# A minibinder interface with an Alteromonas glutaredoxin domain

The target is a glutaredoxin domain-containing protein from an unclassified Alteromonas.

Target sequence: MKGETMFSLKKRRQKQRNALVSKAISKNSSEVTPGYEGLTLYHRKTCPFCRYVASYLKSKQLVLATRDITMRAAYAEELIKQGGKRQVPCLRIEQGSKVKWLYESADIVAYIEKYKPA

Starting binder, the initial working design: NRLYERMAKYMSREDDRKIRRLSPEPLRDMLEMEETKQIYIDAVRRSGVLSEEEKRVAIRLIRRIFTPSKSDGEQIERKKLLHMLLMVLEQ

Structure prediction before any mutation:
């Protein structure tokens, strides 16, 4: 601990968590539209705003990785601890080694509309 | 109607703001999706908080909401009604 600040330790732990989540997502992403592997949608099946995002994706013939927060407590935990709040829909966005968490269905659709697949 | 009275309590300013930001085309598409309609009908049927009469009213409302929309304003109003119904279901 001597020689590291509390901020440095927090950043290192966050980076480790991001990598673990990214690895778990990549194991199950074989059905995802090529180039969109860096996007994961956290959702609930009956949430109307989640269904709005789903209808957009269908109209664009896009398949993203998804995490239904009612299916596993770990998904809700990731959303709360890493994203900052238990709110869906939320788009987890990988940008190199960094992860961004985007809430609000309208903002999610706007982001995906402009997204440049890898 | 008792269902509509229960629903009337559940529109927050935050949810209204979110609904008003939605783009007309994806909202129209959502309200025309048979899969989405069936998800909500099934949720009503499984409900432990609605009476049998309230379930019948709710299912009729869902079917009306998922009829093809005539205007953007109607789509917004239908989305509000659906949201309020789902808040009652989640009591």
């Amino acid at each position: 601990m001597k020689g590291e600040t509390m901020f440095s330790l927090k950043k290192r732990r966050q980076k480790q968590r991001n990598a673990l989540v990214s690895k778990a997502i990549s194991k199950n992403s074989s059905e995802v539209t090529p180039g969109y592997e860096g996007l994961t949608l956290y959702h609930r099946k009956t949430c109307p705003f989640c269904r709005y995002v789903a209808s957009y994706l269908k109209s664009k013939q896009l398949v993203l990785a998804t995490r239904d927060i009612t299916m596993r407590a770990a998904y809700a935990e990731e959303l709360i601890k890493q994203g900052g709040k238990r709110q869906v829909p939320c788009l987890r966005i990988e940008q190199g080694s960094k992860v961004k968490w985007l809430y609000e269905s309208a903002d999610i659709v706007a982001y995906i509309e402009k997204y440049k697949p890898a | 109607n008792r269902l509509y009275e229960r629903m009337a309590k559940y529109m927050s300013r935050e949810d209204d703001r979110k609904i008003r930001r939605l783009s007309p085309e994806p909202l129209r598409d959502m309200l025309e999706m048979e899969e989405t309609k069936q998800i909500y009908i099934d949720a009503v049927r499984r409900s432990g908080v609605l009476s049998e009469e309230e379930k019948r009213v709710a299912i009729r409302l869902i079917r009306r909401i998922f009829t093809p929309s005539k205007s953007d304003g109607e789509q917004i109003e239908r989305k509000k009604l659906l949201h309020m119904l789902l808040m009652v279901l989640e009591q």

Every structure and every effect on binding described here is a computed prediction, not a measurement.

## Binder helix 3 and its neighbours

The mutant M30I/I39D ranks far below the working design. Binder M30, in helix 3, normally lies against the target's R51 and Y52, while I39, in helix 4, rests on the target's K45. The mutant cannot be placed reliably on the target, so its contacts are unknown. Branched isoleucine may fit poorly where flexible methionine sat, and aspartate gives up nonpolar surface, but the two effects cannot be separated.

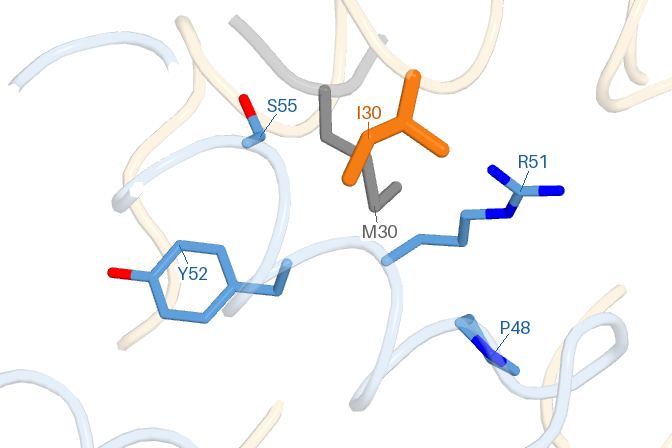
M30I beside target P48, R51, Y52 and S55, with the old side chain in gray, the new one in orange and the target's residues in blue. Each close-up shows one of several predicted models, with close polar atoms joined by dashes; the text counts only contacts that most of the models share.

With D29Y/M30H, predicted binding is much weaker. Binder D29 only grazes the target's S55 and S59, so it has less contact to lose than M30. No dependable complex emerges. One possibility is that histidine is too polar and rigid to replace methionine against target Y52, though the bulky new tyrosine could also interfere.

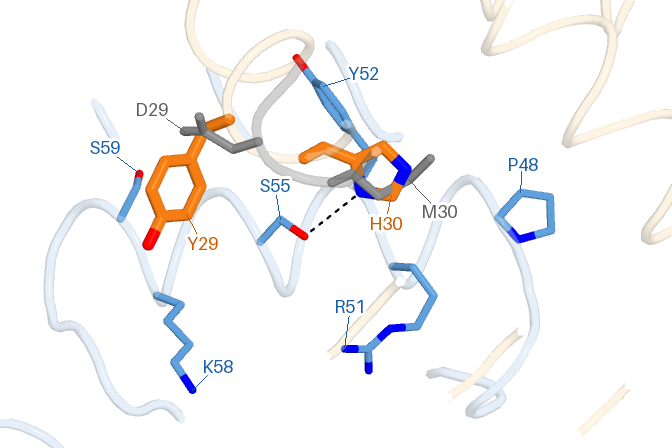
D29Y and M30H with target R51, Y52, S55 and S59.

E14H/M30A is also expected to reduce affinity sharply. Replacing binder E14, in helix 2, removes a negative charge close to the target's E104, which should help in principle. Alanine at 30, however, lacks most of the side chain that reached target R51 and Y52. That loss is a plausible cause, although the mutant's placement is too uncertain to show it.

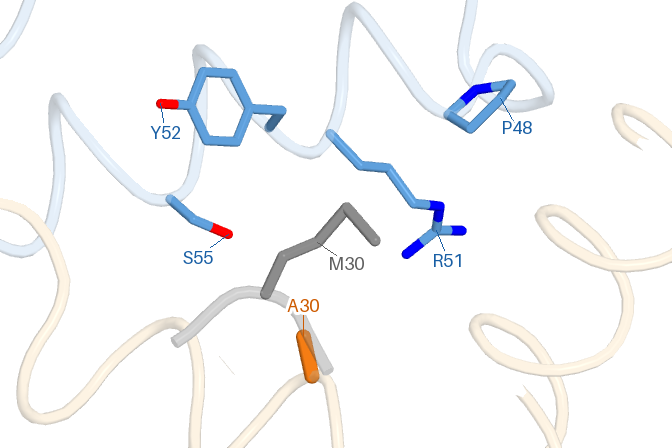
M30A with target P48, R51, Y52 and S55.

L27I/M33F/E90R ranks much lower and has no well-defined binding position. In the working design, binder L27 touches target Y52, the loop residue M33 touches target S55, and E90 in helix 6 forms a salt bridge with target R44. Arginine at 90 would turn that attraction into repulsion, and either change of nonpolar shape may add to the cost.

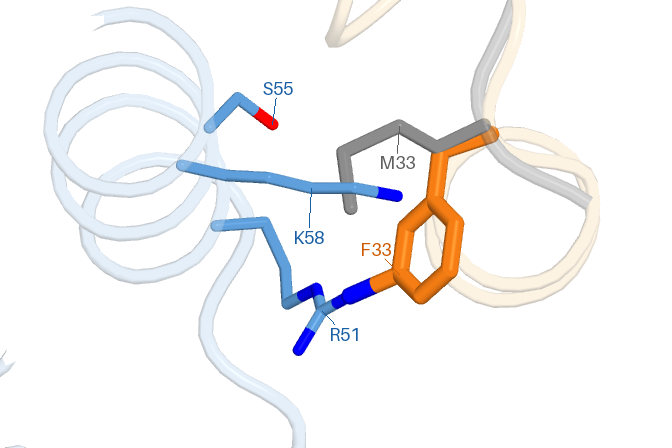
M33F with target R51, S55 and K58.

## Binder helix 4 and the approach to helix 3

R21K/I39W/K79W is predicted to weaken binding greatly. Binder R21 lies on target A106 and pairs with target D107, whereas lysine only brushes A106. Both tryptophans broaden their contacts: W39 adds the target's T46 and R51 to K45, and W79, in helix 6, adds the target's R51 and Y52 to P48.

Elsewhere, binder M33 shifts from target S55 to K58, binder E35 forms a salt bridge with that lysine, and binder H83 meets target P48. Yet binder L22 and M30 lose the target's F49 and Y52, respectively. The large rings may buy new contacts at the expense of more valuable ones.

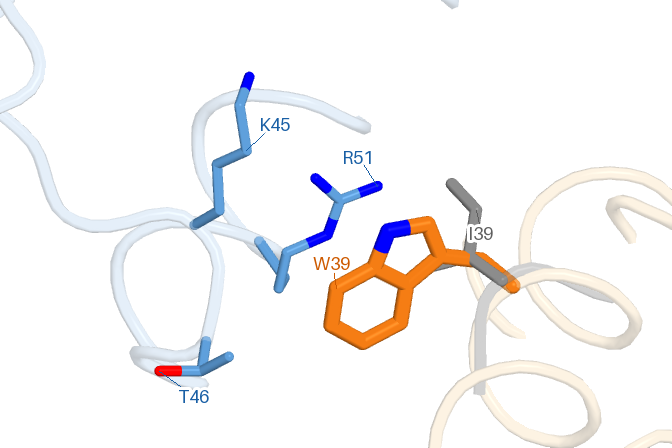
I39W with target K45, T46 and R51, the old binder overlaid on the new pose.

Predicted binding is far weaker for L22F/P26Q/Y40M, which yields no trustworthy complex. Binder L22, in a loop, ordinarily touches the target's F49 and Y52. P26, in helix 3, sits against target Y52 and Y56 and has a backbone hydrogen bond to target S55. Y40, in helix 4, lies on target T46 and hydrogen-bonds to its backbone. Methionine has no hydroxyl for that bond, but all three edits disturb interface residues.

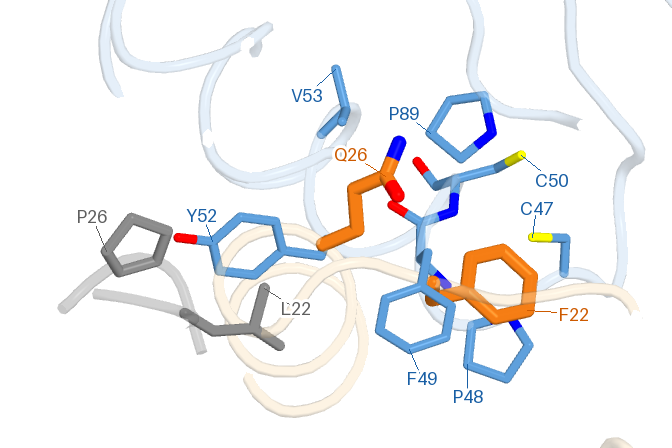
P26Q and L22F overlaid on the working design's pose, with target P48, F49, Y52 and V53.

P26Y/Y40M likewise ranks far lower, with its position on the target unresolved. Binder L22 is intact here, so a large loss does not require L22F. The shared Y40M points toward the hydrogen bond with target T46, although both mutants also replace the proline.

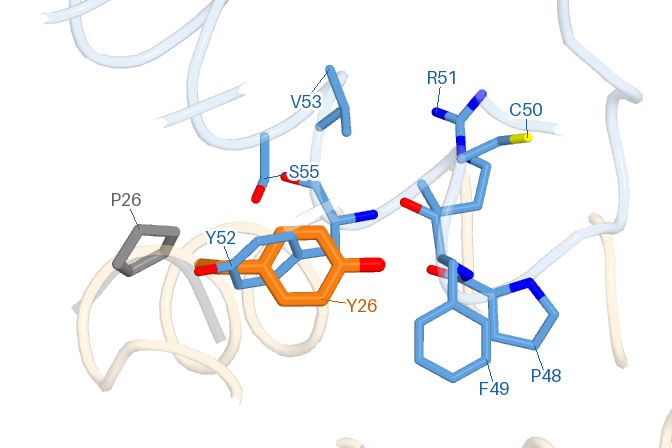
P26Y overlaid on the working design's pose, with target F49, R51, Y52 and S55.

## Binder helix 2 and the target's E104 region

K18E/L22M is expected to reduce affinity substantially. Binder K18 rests against the target's F49 and E104. Glutamate keeps those contacts and adds hydrogen bonds to the side chain and backbone of target S105, but it puts a negative charge beside E104. Binder M22 retains leucine's partners, and binder H83 gains contact with target F49. Charge repulsion may outweigh the added hydrogen bonds, though methionine's greater flexibility could also carry a cost.

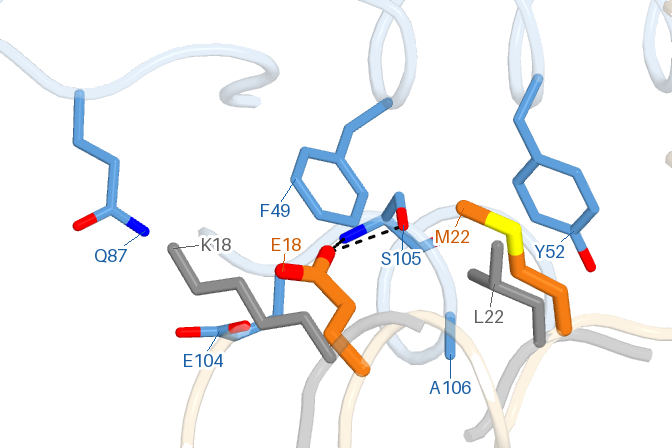
K18E and L22M with target F49, Y52, E104 and S105.

E14I/K18H/M30Q falls far down the ranking and gives no reliable contacts to inspect. It removes both binder charges near target E104, one repelling and one attracting, and puts a polar amide where methionine met target R51 and Y52. Every replacement of M30 so far accompanies a large drop, always alongside other edits.

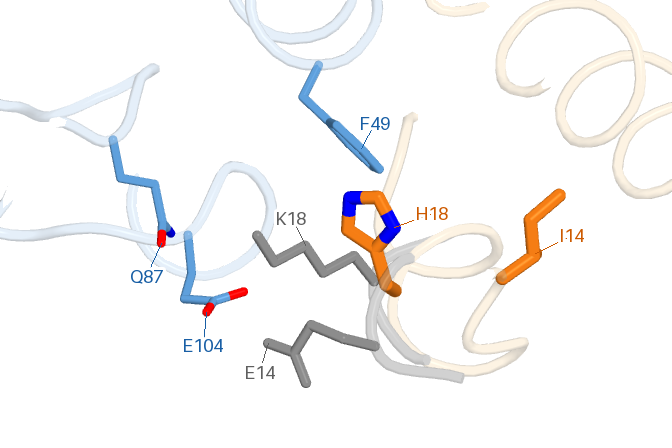
K18H and E14I overlaid on the working design's pose, with target F49, Q87 and E104.

For R21K/L22I/I39F, predicted binding is much weaker and the bound arrangement is uncertain. Each edit preserves charge or nonpolar character while altering shape. Lysine may miss the salt bridge to target D107, isoleucine may sit differently against target F49 and Y52, and phenylalanine adds bulk at target K45. Chemically similar residues need not be interchangeable.

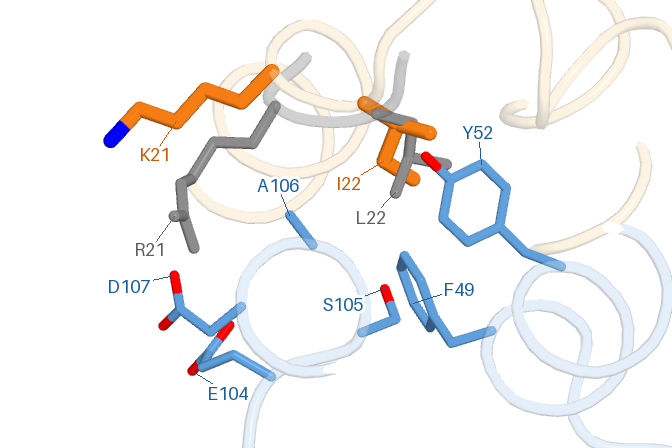
L22I and R21K overlaid on the working design's pose, with target F49, Y52, A106 and D107.

E14S/R17G ranks far lower too, without a convincing placement. The old contacts do not explain this, since binder E14 is near a like charge on target E104 and binder R17 has no stable target partner. Serine and especially glycine are poor helix formers, so helix 2 itself may suffer. The starting binder remains the working design.

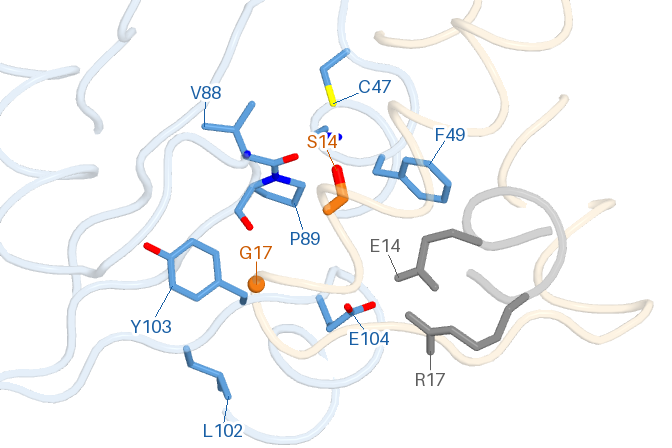
E14S and R17G overlaid on the working design's pose, with target F49, Y103 and E104.

## Binder helix 6 and the loops flanking helix 3

R17F/I19M/L86F is predicted to strengthen binding and becomes the working design. Binder position 17 still has no lasting contact, and M19 touches target F49 as isoleucine did. The clearest change is in helix 6, where L86 reached only target P48 and F86 covers T46, C47 and P48. The broader ring may suit this patch, though its effect is not isolated.

Binder Y40, L82 and H83 also gain contacts with the target's R51, P48 and F49, respectively. Meanwhile, binder L22 leaves target F49, and binder T36 loses its hydrogen bond to target R51.

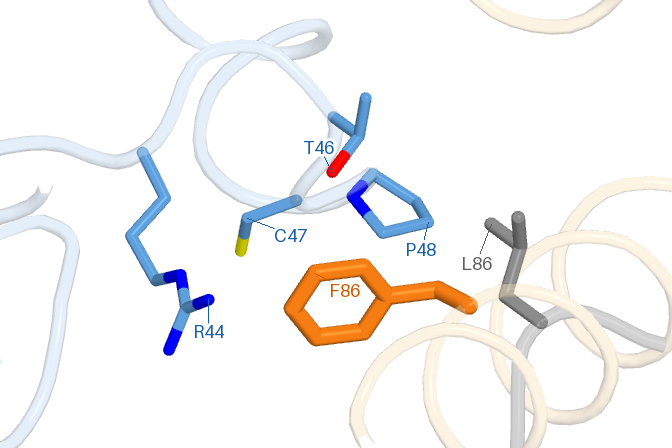
L86F with target R44, T46, C47 and P48.

Against this new working design, L22A/L27Q/M33L ranks much lower. Binder L22 and L27 both lean on target Y52, and M33 now rests on target K58. The mutant has no dependable bound structure, but shortening one leucine and making the other polar plausibly strips nonpolar cover from the tyrosine.

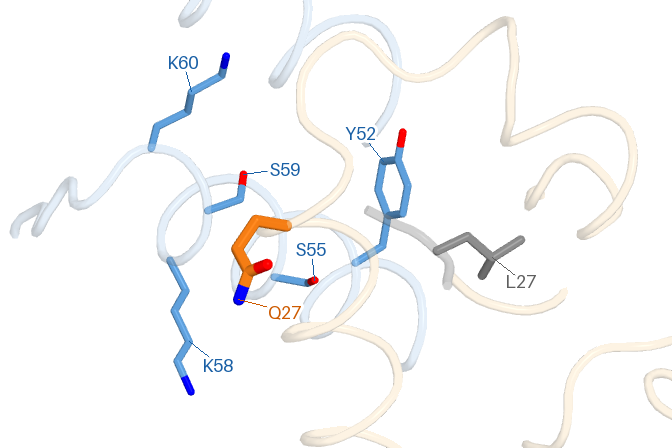
L27Q overlaid on the working design's pose, with target Y52, S55 and K58.

M19I/M33D is expected to enhance affinity, and both edits are carried forward. Binder position 19 returns to isoleucine and still touches target F49. At 33, aspartate replaces simple packing against target K58 with a salt bridge. The charge pair is a reasonable explanation, although the restored isoleucine may contribute.

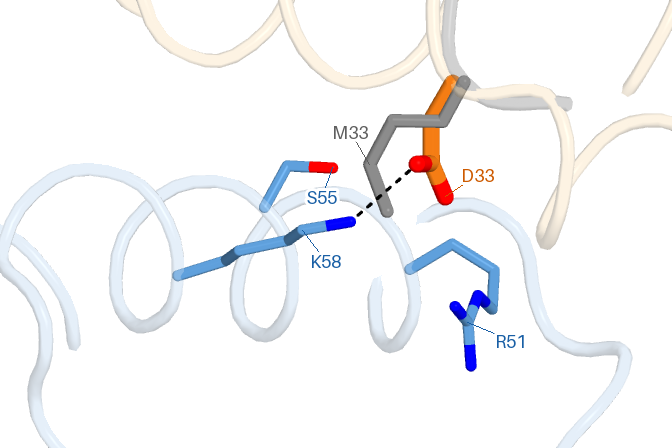
M33D with target R51, S55 and K58.

K18E/L22M, applied to this background, weakens predicted binding and is not kept. Binder K18 now forms a salt bridge with target E104, which glutamate turns into a meeting of like charges. E18 hydrogen-bonds to target S105 and the backbone of A106, binder M22 and D15 pick up target F49, and binder Y40 reaches target P48. As before, extra contacts seem unable to offset the charge reversal, though the two edits are never tested apart.

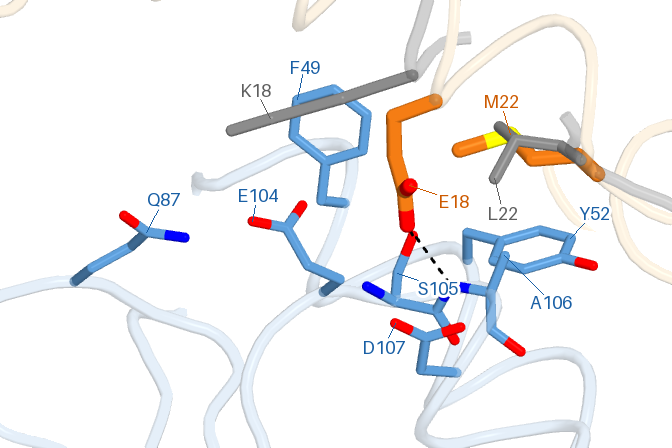
K18E and L22M with target F49, Y52, E104, S105 and A106.

K79M/F86Y ranks higher and takes over as the working design. Binder K79 touched only target P48, whereas methionine reaches both P48 and F49, and binder M30 now meets P48 as well. Y86 keeps the phenylalanine's contacts with target T46, C47 and P48, with no hydrogen bond evident for its hydroxyl. An uncharged chain at 79 probably suits the nonpolar proline and phenylalanine better, but either edit could account for the gain.

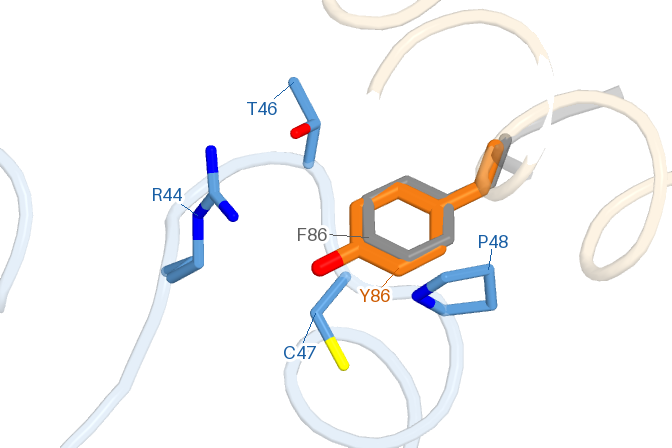
F86Y with target R44, T46, C47 and P48.

## Contacts around the target's D107, P48 and S55

R21H/L82V leaves predicted binding about the same, and the working design stands. Histidine gives up binder R21's contact with target A106 and its salt bridge to D107, while the smaller V82 still touches target P48. Binder T36 and I39 gain a hydrogen bond and packing, respectively, with target R51. Binder P26 loses its backbone bond to target S55, and binder H83 leaves target F49. Either the salt bridge matters little here or other changes compensate.

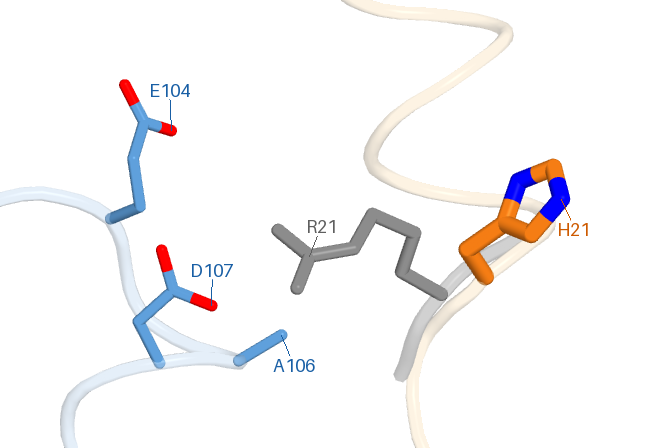
R21H with target E104, A106 and D107.

P26W/D33W/Y86I ranks roughly level with the working design and is not adopted. Binder W26 keeps proline's contacts and extends to target S59 and K60, so proline is not essential. W33 trades its salt bridge for packing along target R51, A54, S55 and K58, while I86 retreats to target P48 alone.

Neighbouring contacts shift too: binder D29 and T36 gain hydrogen bonds to target S59 and R51, binder M30 exchanges packing on target P48 for S55, and binder I39 and H83 lose target T46 and F49. Gains along the target's helix may balance losses around its T46 loop.

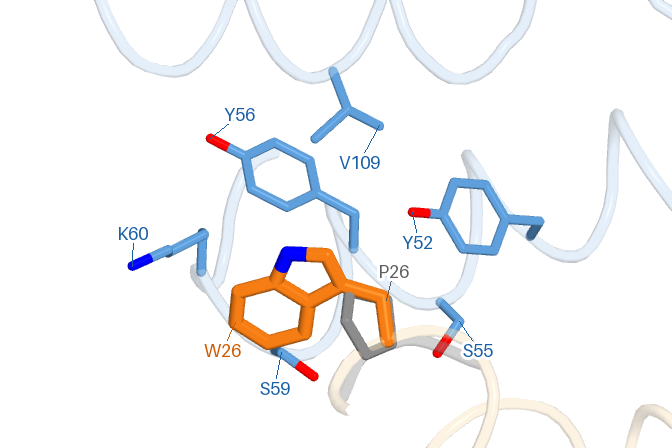
P26W with target Y52, S55, Y56, S59 and K60.

## The whole interface

The best design is the working design reached with K79M/F86Y. It differs from the start by R17F/M33D/K79M/L86Y, ranks far higher, and has a confidently predicted interface.

Final sequence: NRLYERMAKYMSREDDFKIRRLSPEPLRDMLEDEETKQIYIDAVRRSGVLSEEEKRVAIRLIRRIFTPSKSDGEQIERMKLLHMLYMVLEQ

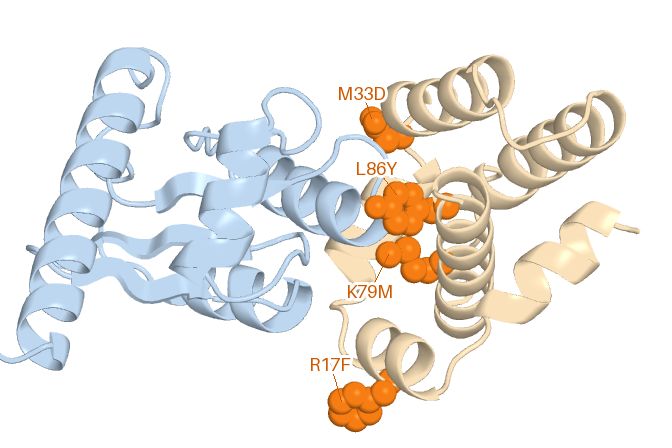
The final complex, with the target in pale blue, the binder in pale orange and the side chains that differ from the start as orange spheres.

The predictions favor nonpolar cover over the target's P48, F49 and Y52, supplied by binder I19, L22, P26, L27, M30, M79 and L82. At the target's T46 and C47 they favor an aromatic ring at binder position 86, with Y40 nearby hydrogen-bonding to the T46 backbone. Around this core, the best design matches charges: binder K18 with target E104, binder D33 with target K58, and binder E90 with target R44. Binder R21's pairing with target D107 appears dispensable, and tryptophans at 26 and 33 are tolerated together with isoleucine at 86.

Because every mutant combines edits, advice on single positions is an inference. The predictions disfavor binders that replace M30 or Y40, shrink L22 while making L27 polar, put tryptophans at both 39 and 79, or bring poor helix formers into helix 2. They also disfavor mutants that set a like charge against the target's R44 or E104, in the latter case even when new hydrogen bonds come with it.